# Mutating a minibinder against a fibronectin type-III domain

A site made of β-strands and their flanking loops poses a mixed chemical problem. Here methionines and valines lie among threonines, histidines and charged residues, so a binder must cover nonpolar surface without stranding polar groups away from water. The target is a fibronectin type-III domain-containing protein from Labilithrix luteola, and the binder has 85 residues.

Target sequence: MAACSSDSKPTDPIPASDAGNTEQTGNEADAGAEEDAESDAGKALAAPTITMVMKMAGGLHVTWTNNERDCDAIEGERKTKGTPGTDWAVVFTVPDGTVDNKHDAPLQAGTTYTYRLRCKKGADYSPYSNEMSGTP

Starting binder: SEDDIAIQYLPDGKVRVFKIKDDIDYQITFKNEDGKFVPIEIYAQNINGDKVLKALFGEEFEGLDEKTKKIVYKEVKEIKKILQQ

This is the structural model for those sequences.
Amino acid sequence: MAACSSDSKPTDPIPASDAGNTEQTGNEADAGAEEDAESDAGKALAAPTITMVMKMAGGLHVTWTNNERDCDAIEGERKTKGTPGTDWAVVFTVPDGTVDNKHDAPLQAGTTYTYRLRCKKGADYSPYSNEMSGTP
Amino acid sequence: SEDDIAIQYLPDGKVRVFKIKDDIDYQITFKNEDGKFVPIEIYAQNINGDKVLKALFGEEFEGLDEKTKKIVYKEVKEIKKILQQ
């Protein structure tokens, strides 16, 4: 009677390797910007992501993805590339947070400009988006 | 002249075309069905003011005067020709 069958079980149904622990990915870049001091009601607004800055019609056309659902406005800042970080100026405010593009003209042909954006909701602002440059 | 057109390829396979004419930024989104472009969304924005004129299918577009509607439809036709070669 080989019953001994080894009624043993199947090999394991349990994936003991706790992969969750080994998510080494998260560390990161954020310098540990964990939301330790936040509550659910105080979560920071998500910044837009600039997707393209295109030469068009004597200026630049900027497109972005909105990562926050209900911004009241998207505020766009511009500077000439290579200038100090204090040269940012607001050059448009789109008063509809569902809009995802804006044309900025006229601009000087041959000069490279850099943009960054923010979601505005009431008195709150998201962080700035990525920066992206274009040359009309 | 060759009008300035910018083409944005969207992640879901749609194509959005921007064209500036007479201080209006026309924005037409096309669905690409095997090389046949079908317009599915139309916006127009005034580039010199902060006012956004939306010419969506539906109430907002139908509230525009007939002259403006004709201009918008003319531009949609021209852009469609450019996309279809």
């Amino acid at each position: 009677m080989a019953a001994c069958s080894s009624d043993s079980k199947p090999t394991d149904p349990i994936p003991a390797s706790d992969a969750g622990n080994t998510e080494q990915t998260g560390n990161e870049a954020d310098a540990g910007a964990e939301e330790d001091a936040e509550s659910d009601a105080g979560k920071a607004l998500a910044a837009p992501t600039i997707t393209m800055v295109m030469k068009m019609a004597g200026g630049l056309h900027v497109t972005w993805t909105n990562n926050e659902r209900d911004c009241d406005a998207i505020e766009g800042e511009r500077k000439t590339k290579g200038t100090p970080g204090t040269d940012w100026a607001v050059v448009f405010t789109v008063p509809d947070g569902t809009v995802d593009n804006k044309h900025d003209a006229p601009l000087q042909a041959g000069t490279t400009y850099t943009y960054r954006l923010r979601c505005k909701k009431g008195a709150d602002y998201s962080p700035y988006s990525n920066e992206m440059s274009g040359t009309p | 002249s060759e009008d300035d057109i910018a083409i944005q390829y969207l992640p879901d396979g749609k194509v959005r075309v921007f064209k500036i004419k007479d201080d209006i930024d026309y924005q037409i989104t096309f669905k690409n069905e095997d090389g046949k472009f079908v317009p599915i969304e139309i916006y127009a924005q005034n580039i010199n003011g902060d006012k956004v004129l939306k010419a969506l299918f539906g109430e907002e577009f139908e509230g525009l005067d007939e002259k403006t509607k004709k201009i918008v439809y003319k531009e949609v036709k021209e852009i469609k020709k450019i996309l279809q070669q």

All structures and outcomes here come from computation, and no affinity has been measured. Each step mutates the reference, the best design so far. Residues belong to the binder unless marked as the target's.

## Step 1: aspartate 4 to tryptophan, phenylalanine 18 to isoleucine, glutamine 27 to threonine

Phe18, on strand 2, lies against target Met54, Met56, His61, Thr63 and Asn101. Asp4, in a loop, hydrogen-bonds to the backbone of target Ala57, and Gln27, on strand 3, to target Asn101.

The modelled interaction gets much weaker, and no reliable pose emerges. Isoleucine probably cannot cover what the flat ring does, although the other mutations may contribute.

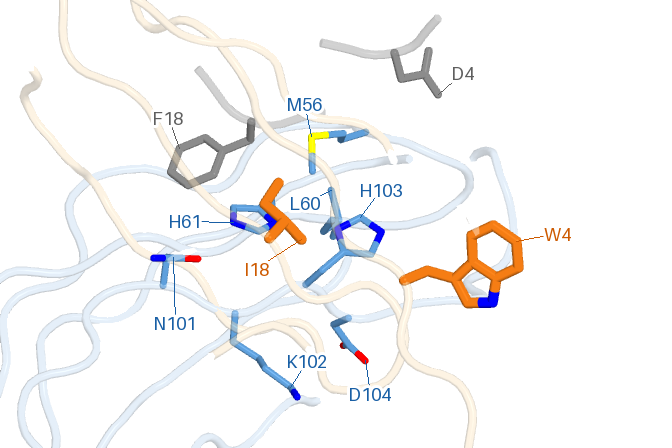
Phenylalanine 18 to isoleucine and aspartate 4 to tryptophan on the reference pose near target Met56 and His61, with old side chains gray, new ones orange and target residues blue. Only one of the repeated predictions is pictured each time, with dashes for its possible hydrogen bonds; the text follows the consensus of the predictions, so the two can differ.

## Step 2: isoleucine 7 to methionine, arginine 16 to tyrosine

Ile7, on strand 1, grazes target Met52 and Met54. Arg16, on strand 2, forms a salt bridge with target Asp100.

The pair is predicted to be deleterious. Met7 only brushes target Met54, and neutral Tyr16 cannot keep the salt bridge, a likely cost. New hydrogen bonds from Gln45 and Ile47 do not compensate.

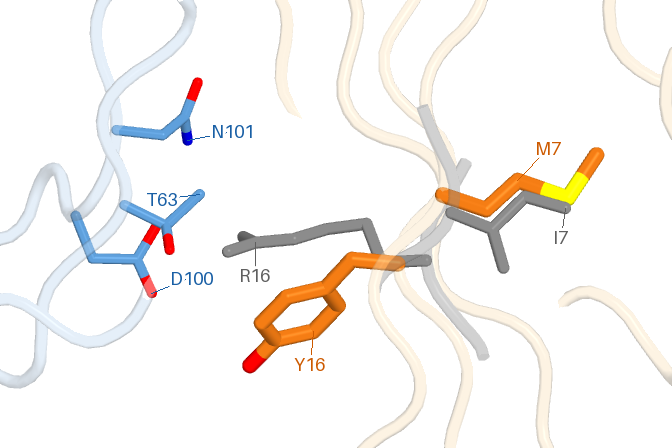
Arginine 16 to tyrosine and isoleucine 7 to methionine, with target Asp100 and Thr63.

## Step 3: isoleucine 7 to arginine, glutamine 8 to methionine, glutamine 45 to aspartate

Gln8, on strand 1, rests on target Met52 and Thr63. Ile7 has only marginal contacts, as does Gln45, on strand 4 near target Val99 and Asn101.

Predicted binding weakens sharply, leaving the pose uncertain. Asp45 might be repelled by target Asp100, but no single cause is isolated.

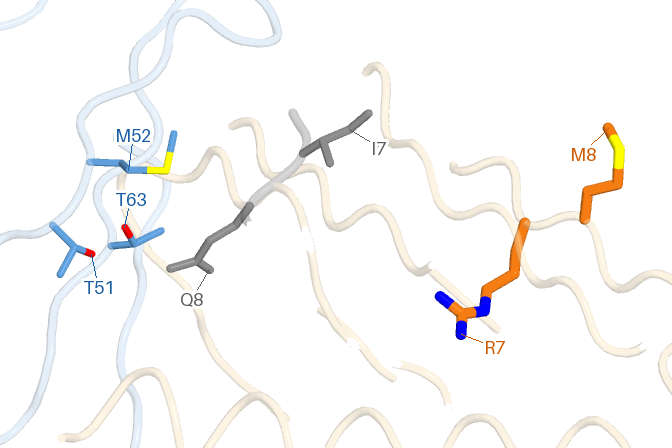
Glutamine 8 to methionine and isoleucine 7 to arginine on the reference pose, near target Met52 and Thr63.

## Step 4: phenylalanine 18 to lysine, aspartate 25 to glutamate, isoleucine 47 to valine

Phe18 covers its broad patch, while Asp25, on strand 3, skims target His61, His103 and their neighbours. Ile47, in a loop, makes no lasting contact.

These mutations are predicted to be strongly deleterious, with no dependable complex. The other two being conservative, suspicion falls on Lys18, which would put a charge against methionines.

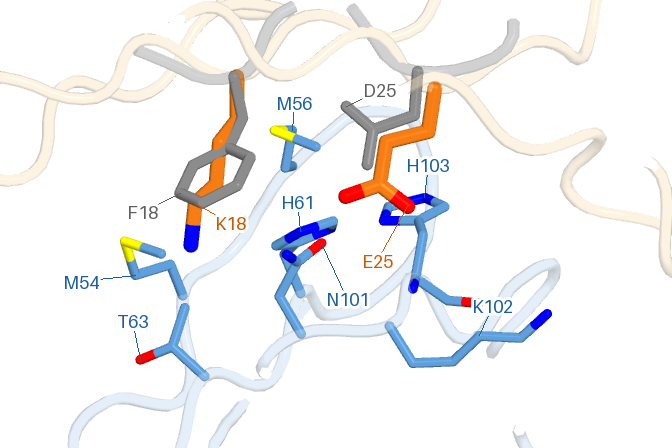
Phenylalanine 18 to lysine and aspartate 25 to glutamate on the reference pose, near target Met54, Met56 and His103.

## Step 5: aspartate 3 to serine, glutamine 8 to glutamate

Asp3 sits in a loop without steady target contact, and Gln8 lies on target Met52 and Thr63.

The modelled interaction gets stronger, and this variant becomes the reference. Ser3 stays clear of the target. Glu8 keeps both contacts and adds a hydrogen bond to target Thr63, plausibly because a carboxylate is a good acceptor for a hydroxyl.

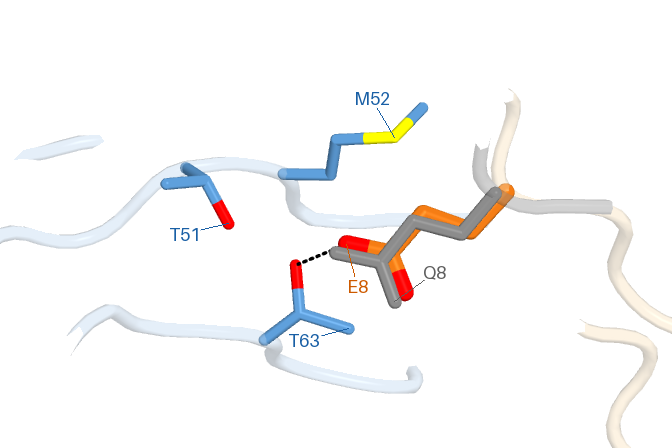
Glutamine 8 to glutamate beside target Met52 and Thr63.

## Step 6: arginine 16 to lysine, aspartate 50 to glycine

Arg16 pairs with target Asp100, and Asp50, on strand 5, just reaches target Pro95.

A large loss of binding is predicted, and the binder cannot be placed reliably. Lysine keeps the charge but has less reach, while glycine may loosen the strand.

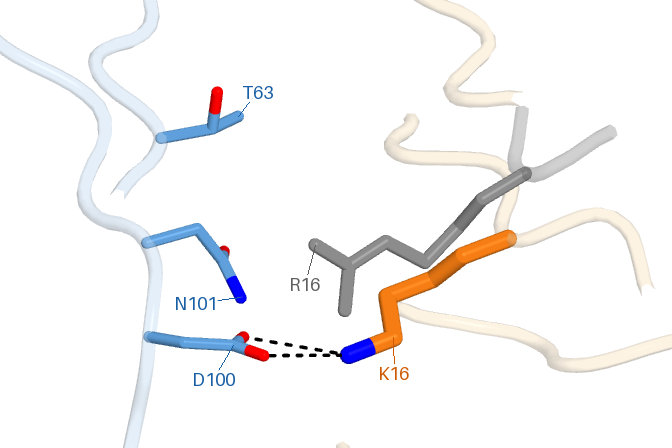
Arginine 16 to lysine near target Asp100.

## Step 7: serine 3 to isoleucine, glycine 49 to aspartate, isoleucine 71 to tyrosine

Gly49, on strand 5, lightly touches target Val94, Pro95 and Lys102. Ser3 and Ile71, on helix 2, have no steady contacts.

The set is predicted to be highly deleterious and yields no trustworthy pose. Aspartate may not fit glycine's space, or Tyr71 may disturb the fold.

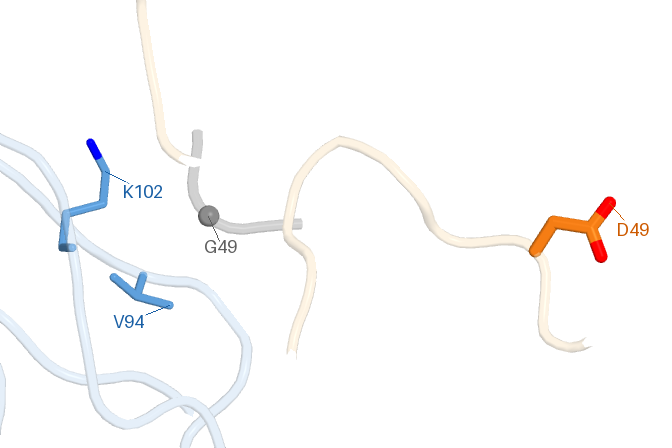
Glycine 49 to aspartate on the reference pose, near target Val94 and Lys102.

## Step 8: arginine 16 to lysine, lysine 19 to alanine, valine 76 to isoleucine

Besides the salt-bridging Arg16, this step alters Lys19, which grazes target Met56 from strand 2, and Val76, on helix 2 away from the interface.

The modelled interaction weakens. Lys16 still bridges to target Asp100, and the other two positions gain nothing, but Ile20 slips off target Ala57. Arginine's broader charged group may hold the strand better.

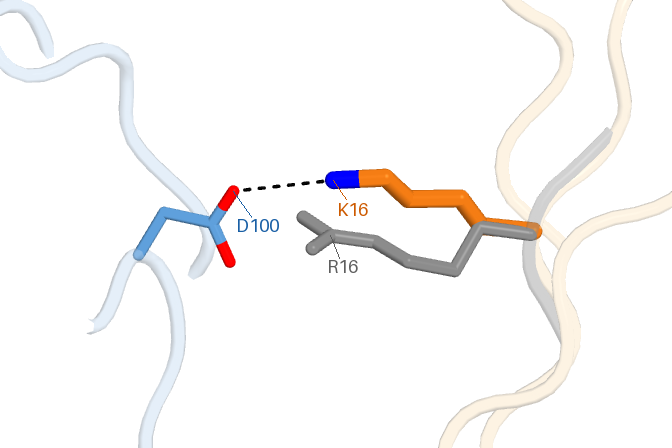
Arginine 16 to lysine beside target Asp100, with the old binder laid onto the new pose.

## Step 9: isoleucine 20 to valine, aspartate 50 to phenylalanine

Ile20, on strand 2, contacts target Met56, Ala57 and His103, while Asp50 borders target Pro95.

Predicted binding falls steeply, with no credible pose. Valine offers less packing surface, but this is also another large loss involving Asp50, which may matter more than its faint contact suggests.

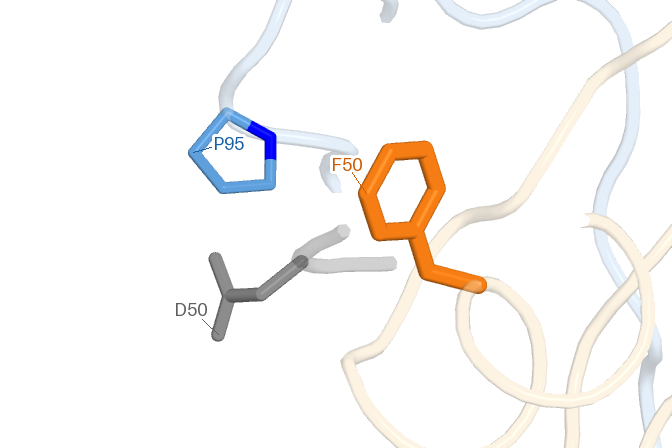
Aspartate 50 to phenylalanine on the reference pose, near target Pro95.

## Step 10: glutamate 8 to aspartate, glutamine 27 to leucine, asparagine 48 to tyrosine

Glu8 and Gln27 hydrogen-bond to target Thr63 and Asn101, respectively. Asn48, in a loop, skims target Thr93, Pro95 and Lys102.

The combination is predicted to be deleterious. The pose shifts, bringing Tyr43 onto target Val99, and Tyr48 finds no steady partner. Asp8 seems too short to reach target Thr63, and Leu27 touches target Asn101 but cannot hydrogen-bond.

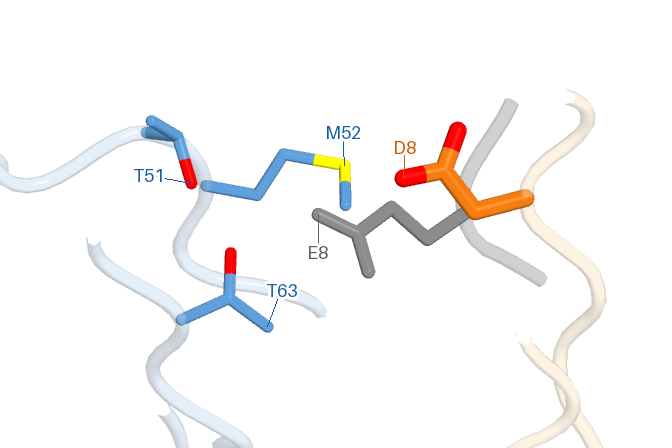
Glutamate 8 to aspartate near target Met52 and Thr63.

## Step 11: lysine 19 to alanine, isoleucine 20 to tyrosine, lysine 31 to serine

Ile20 rests on target Met56, Ala57 and His103. Lys19 grazes target Met56, and Lys31, on strand 3, has no lasting contact.

Together these are predicted to be beneficial, and all three enter the reference. Tyr20 trades target Met56 for Ala105, while Ala19 and Ser31 add no contacts. Asp25 now lies against target His103 and hydrogen-bonds to its backbone, though Glu8 leaves target Thr63. The ring's longer reach plausibly contributes, but it is not tested alone.

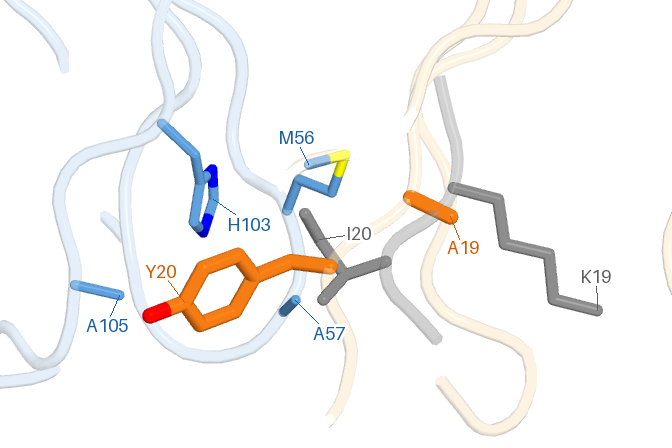
Isoleucine 20 to tyrosine and lysine 19 to alanine, with target Met56, Ala57, His103 and Ala105.

## Step 12: aspartate 4 to asparagine, aspartate 25 to lysine, glutamine 27 to glutamate

Asp25 and Gln27 hydrogen-bond to target His103 and Asn101, respectively. Asp4 now only brushes target Met56 and Ala57.

The modelled interaction becomes far weaker. In a shifted pose, Lys25 loses its partner and Phe18 leaves target Met54. Glu27 keeps its hydrogen bond but sits near target Asp100, where like charges probably repel.

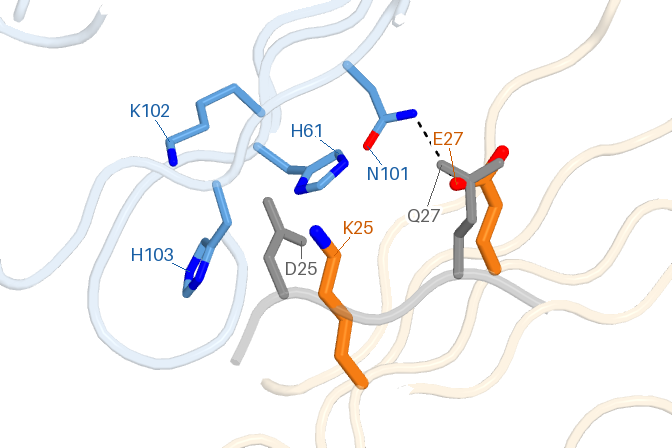
Glutamine 27 to glutamate and aspartate 25 to lysine, near target Asn101 and His103.

## Step 13: tyrosine 20 to valine, glutamine 27 to tyrosine, tyrosine 43 to arginine

Tyr20 spans target Ala57, His103 and Ala105, Gln27 bonds to target Asn101, and Tyr43, on strand 4, covers target Val99.

The predicted effect is severely deleterious. Val20 falls short of target Ala105, Tyr27 loses the hydrogen bond, and Arg43 makes no steady contact. These losses probably add up.

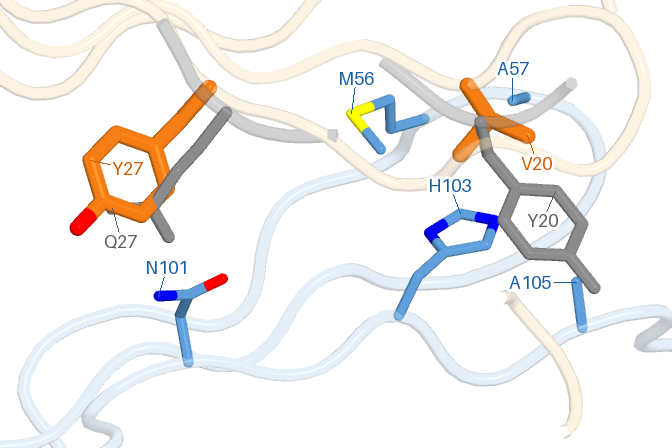
Tyrosine 20 to valine and glutamine 27 to tyrosine, near target Ala57, Asn101 and Ala105.

## Step 14: alanine 19 to lysine, aspartate 25 to leucine, glutamine 45 to glutamate

Ala19 grazes target Met56. Asp25 bonds to the backbone of target His103, while Gln45 now bonds to that of target Asn101 and leans on target Lys102.

Modelled binding is much weaker. The pose moves, Leu25 settles on target Met56, and Glu45 disengages. Nonpolar contact apparently cannot replace the two backbone hydrogen bonds.

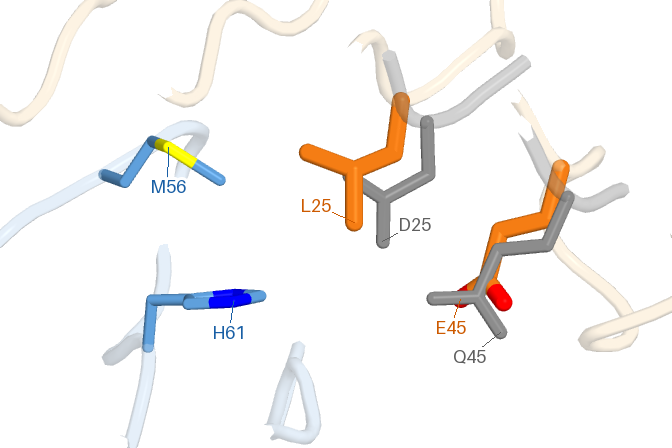
Aspartate 25 to leucine and glutamine 45 to glutamate near target Met56 and His61, with the old binder laid onto the new pose.

## Step 15: aspartate 4 to histidine, glutamate 8 to isoleucine, phenylalanine 18 to valine

Asp4 is peripheral, Glu8 lies on target Met52, and Phe18 covers the patch around target Met54 and Met56.

The modelled interaction weakens greatly, and no pose is convincing. Valine is nonpolar but presumably too small to stand in for the ring.

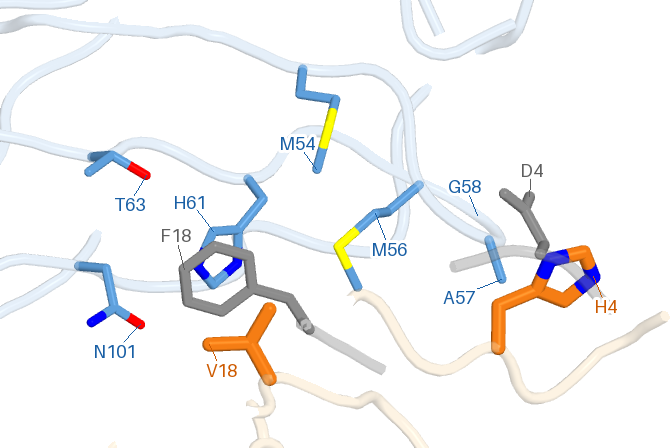
Phenylalanine 18 to valine and aspartate 4 to histidine, near target Met54, Met56 and Ala57.

## Step 16: alanine 6 to lysine, phenylalanine 18 to glutamine, aspartate 50 to valine

Ala6, on strand 1, shares target Met54 and Met56 with Phe18. Asp50 borders target Pro95.

This trio is predicted to be strongly deleterious, leaving the complex unresolved. Lysine and glutamine probably suit the methionines poorly, and losing Asp50 may add to the cost.

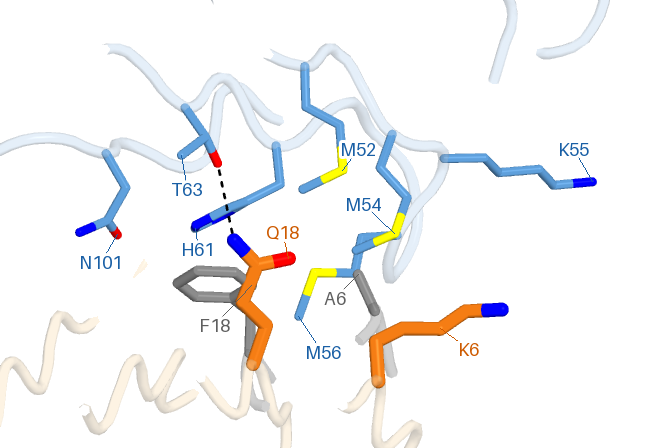
Phenylalanine 18 to glutamine and alanine 6 to lysine, near target Met54 and Met56.

## Step 17: glutamate 8 to glutamine, alanine 19 to lysine, tyrosine 20 to isoleucine

All three mutations restore starting residues. Glu8 touches target Met52, Ala19 grazes target Met56, and Tyr20 extends to target Ala105.

The modelled interaction gets weaker. Gln8 regains target Thr63, but Ile20 exchanges target Ala105 for Met56, and Asp25 lets go of target His103. This suggests that Tyr20 helps position Asp25.

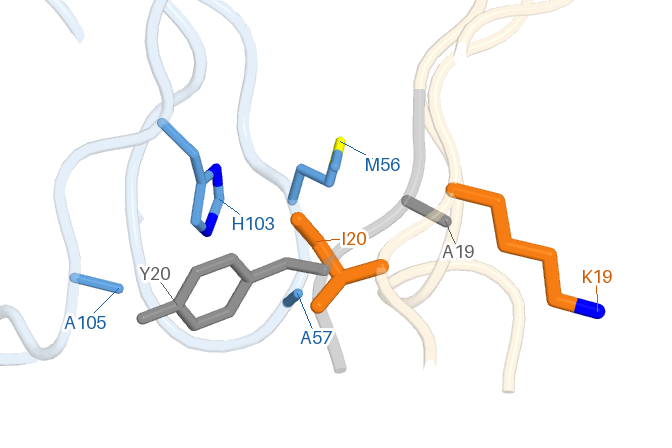
Tyrosine 20 to isoleucine and alanine 19 to lysine, with target Met56, His103 and Ala105.

## Step 18: alanine 19 to arginine, tyrosine 20 to aspartate, aspartate 25 to alanine

Tyr20 and Asp25 both engage target His103, while Ala19 sits at the edge of target Met56.

Predicted binding drops heavily, and the placement becomes unreliable. Removing both the ring and the hydrogen bond probably releases this end of the interface.

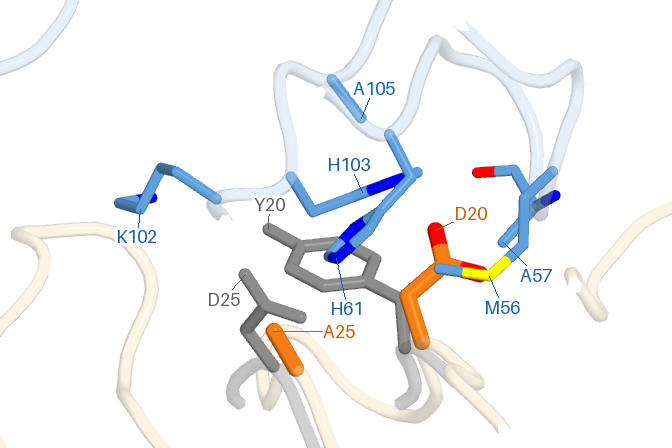
Tyrosine 20 to aspartate and aspartate 25 to alanine on the reference pose, near target His103 and Ala105.

## Step 19: aspartate 4 to asparagine, arginine 16 to leucine, tyrosine 43 to valine

Arg16 pairs with target Asp100, Tyr43 covers target Val99, and Asp4 brushes target Met56 and Ala57.

The mutations are predicted to be very deleterious. Asn4 behaves as before, but Leu16 and Val43 both lose contact, probably leaving the loop around target Asp100 poorly held.

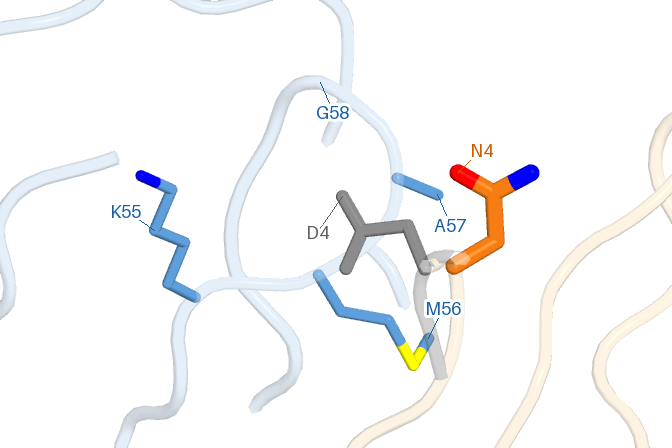
Aspartate 4 to asparagine beside target Met56 and Ala57.

## The resulting design

The best design is the reference from step 11, carrying Ser3, Glu8, Ala19, Tyr20 and Ser31. Its modelled interaction is far stronger than the starting binder's, and its interface is predicted with confidence.

Final binder: SESDIAIEYLPDGKVRVFAYKDDIDYQITFSNEDGKFVPIEIYAQNINGDKVLKALFGEEFEGLDEKTKKIVYKEVKEIKKILQQ

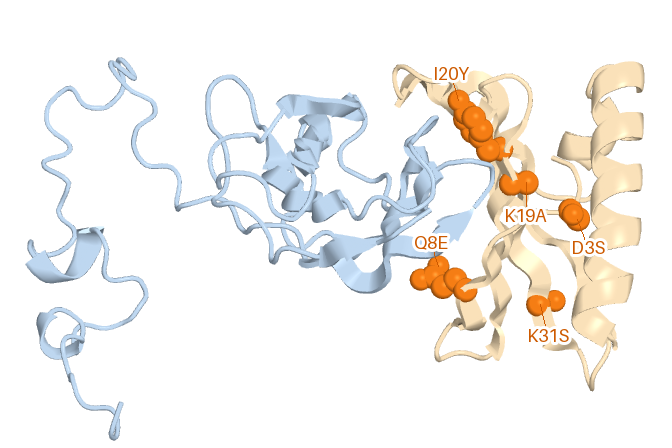
The final complex, with the target pale blue, the binder pale orange and side chains that differ from the start as orange spheres.

## What this target wants

The predictions favor a nonpolar centre, with Phe18 and the small Ala6 over target Met54 and Met56. Tyrosines flank it, Tyr20 reaching target Ala57, His103 and Ala105, and Tyr43 covering target Val99. Glu8 supplies a long side chain against target Met52.

Along the polar edge, they favor Arg16 opposite target Asp100, neutral amides at 27 and 45 for target Asn101, and Asp25 for the backbone of target His103.

They disfavor smaller or polar replacements for Phe18, shorter side chains at 20 and 43, acids at 27 and 45, and replacing Arg16, Asp25 or Asp50. Because every step combines mutations, these single-position preferences remain inferences.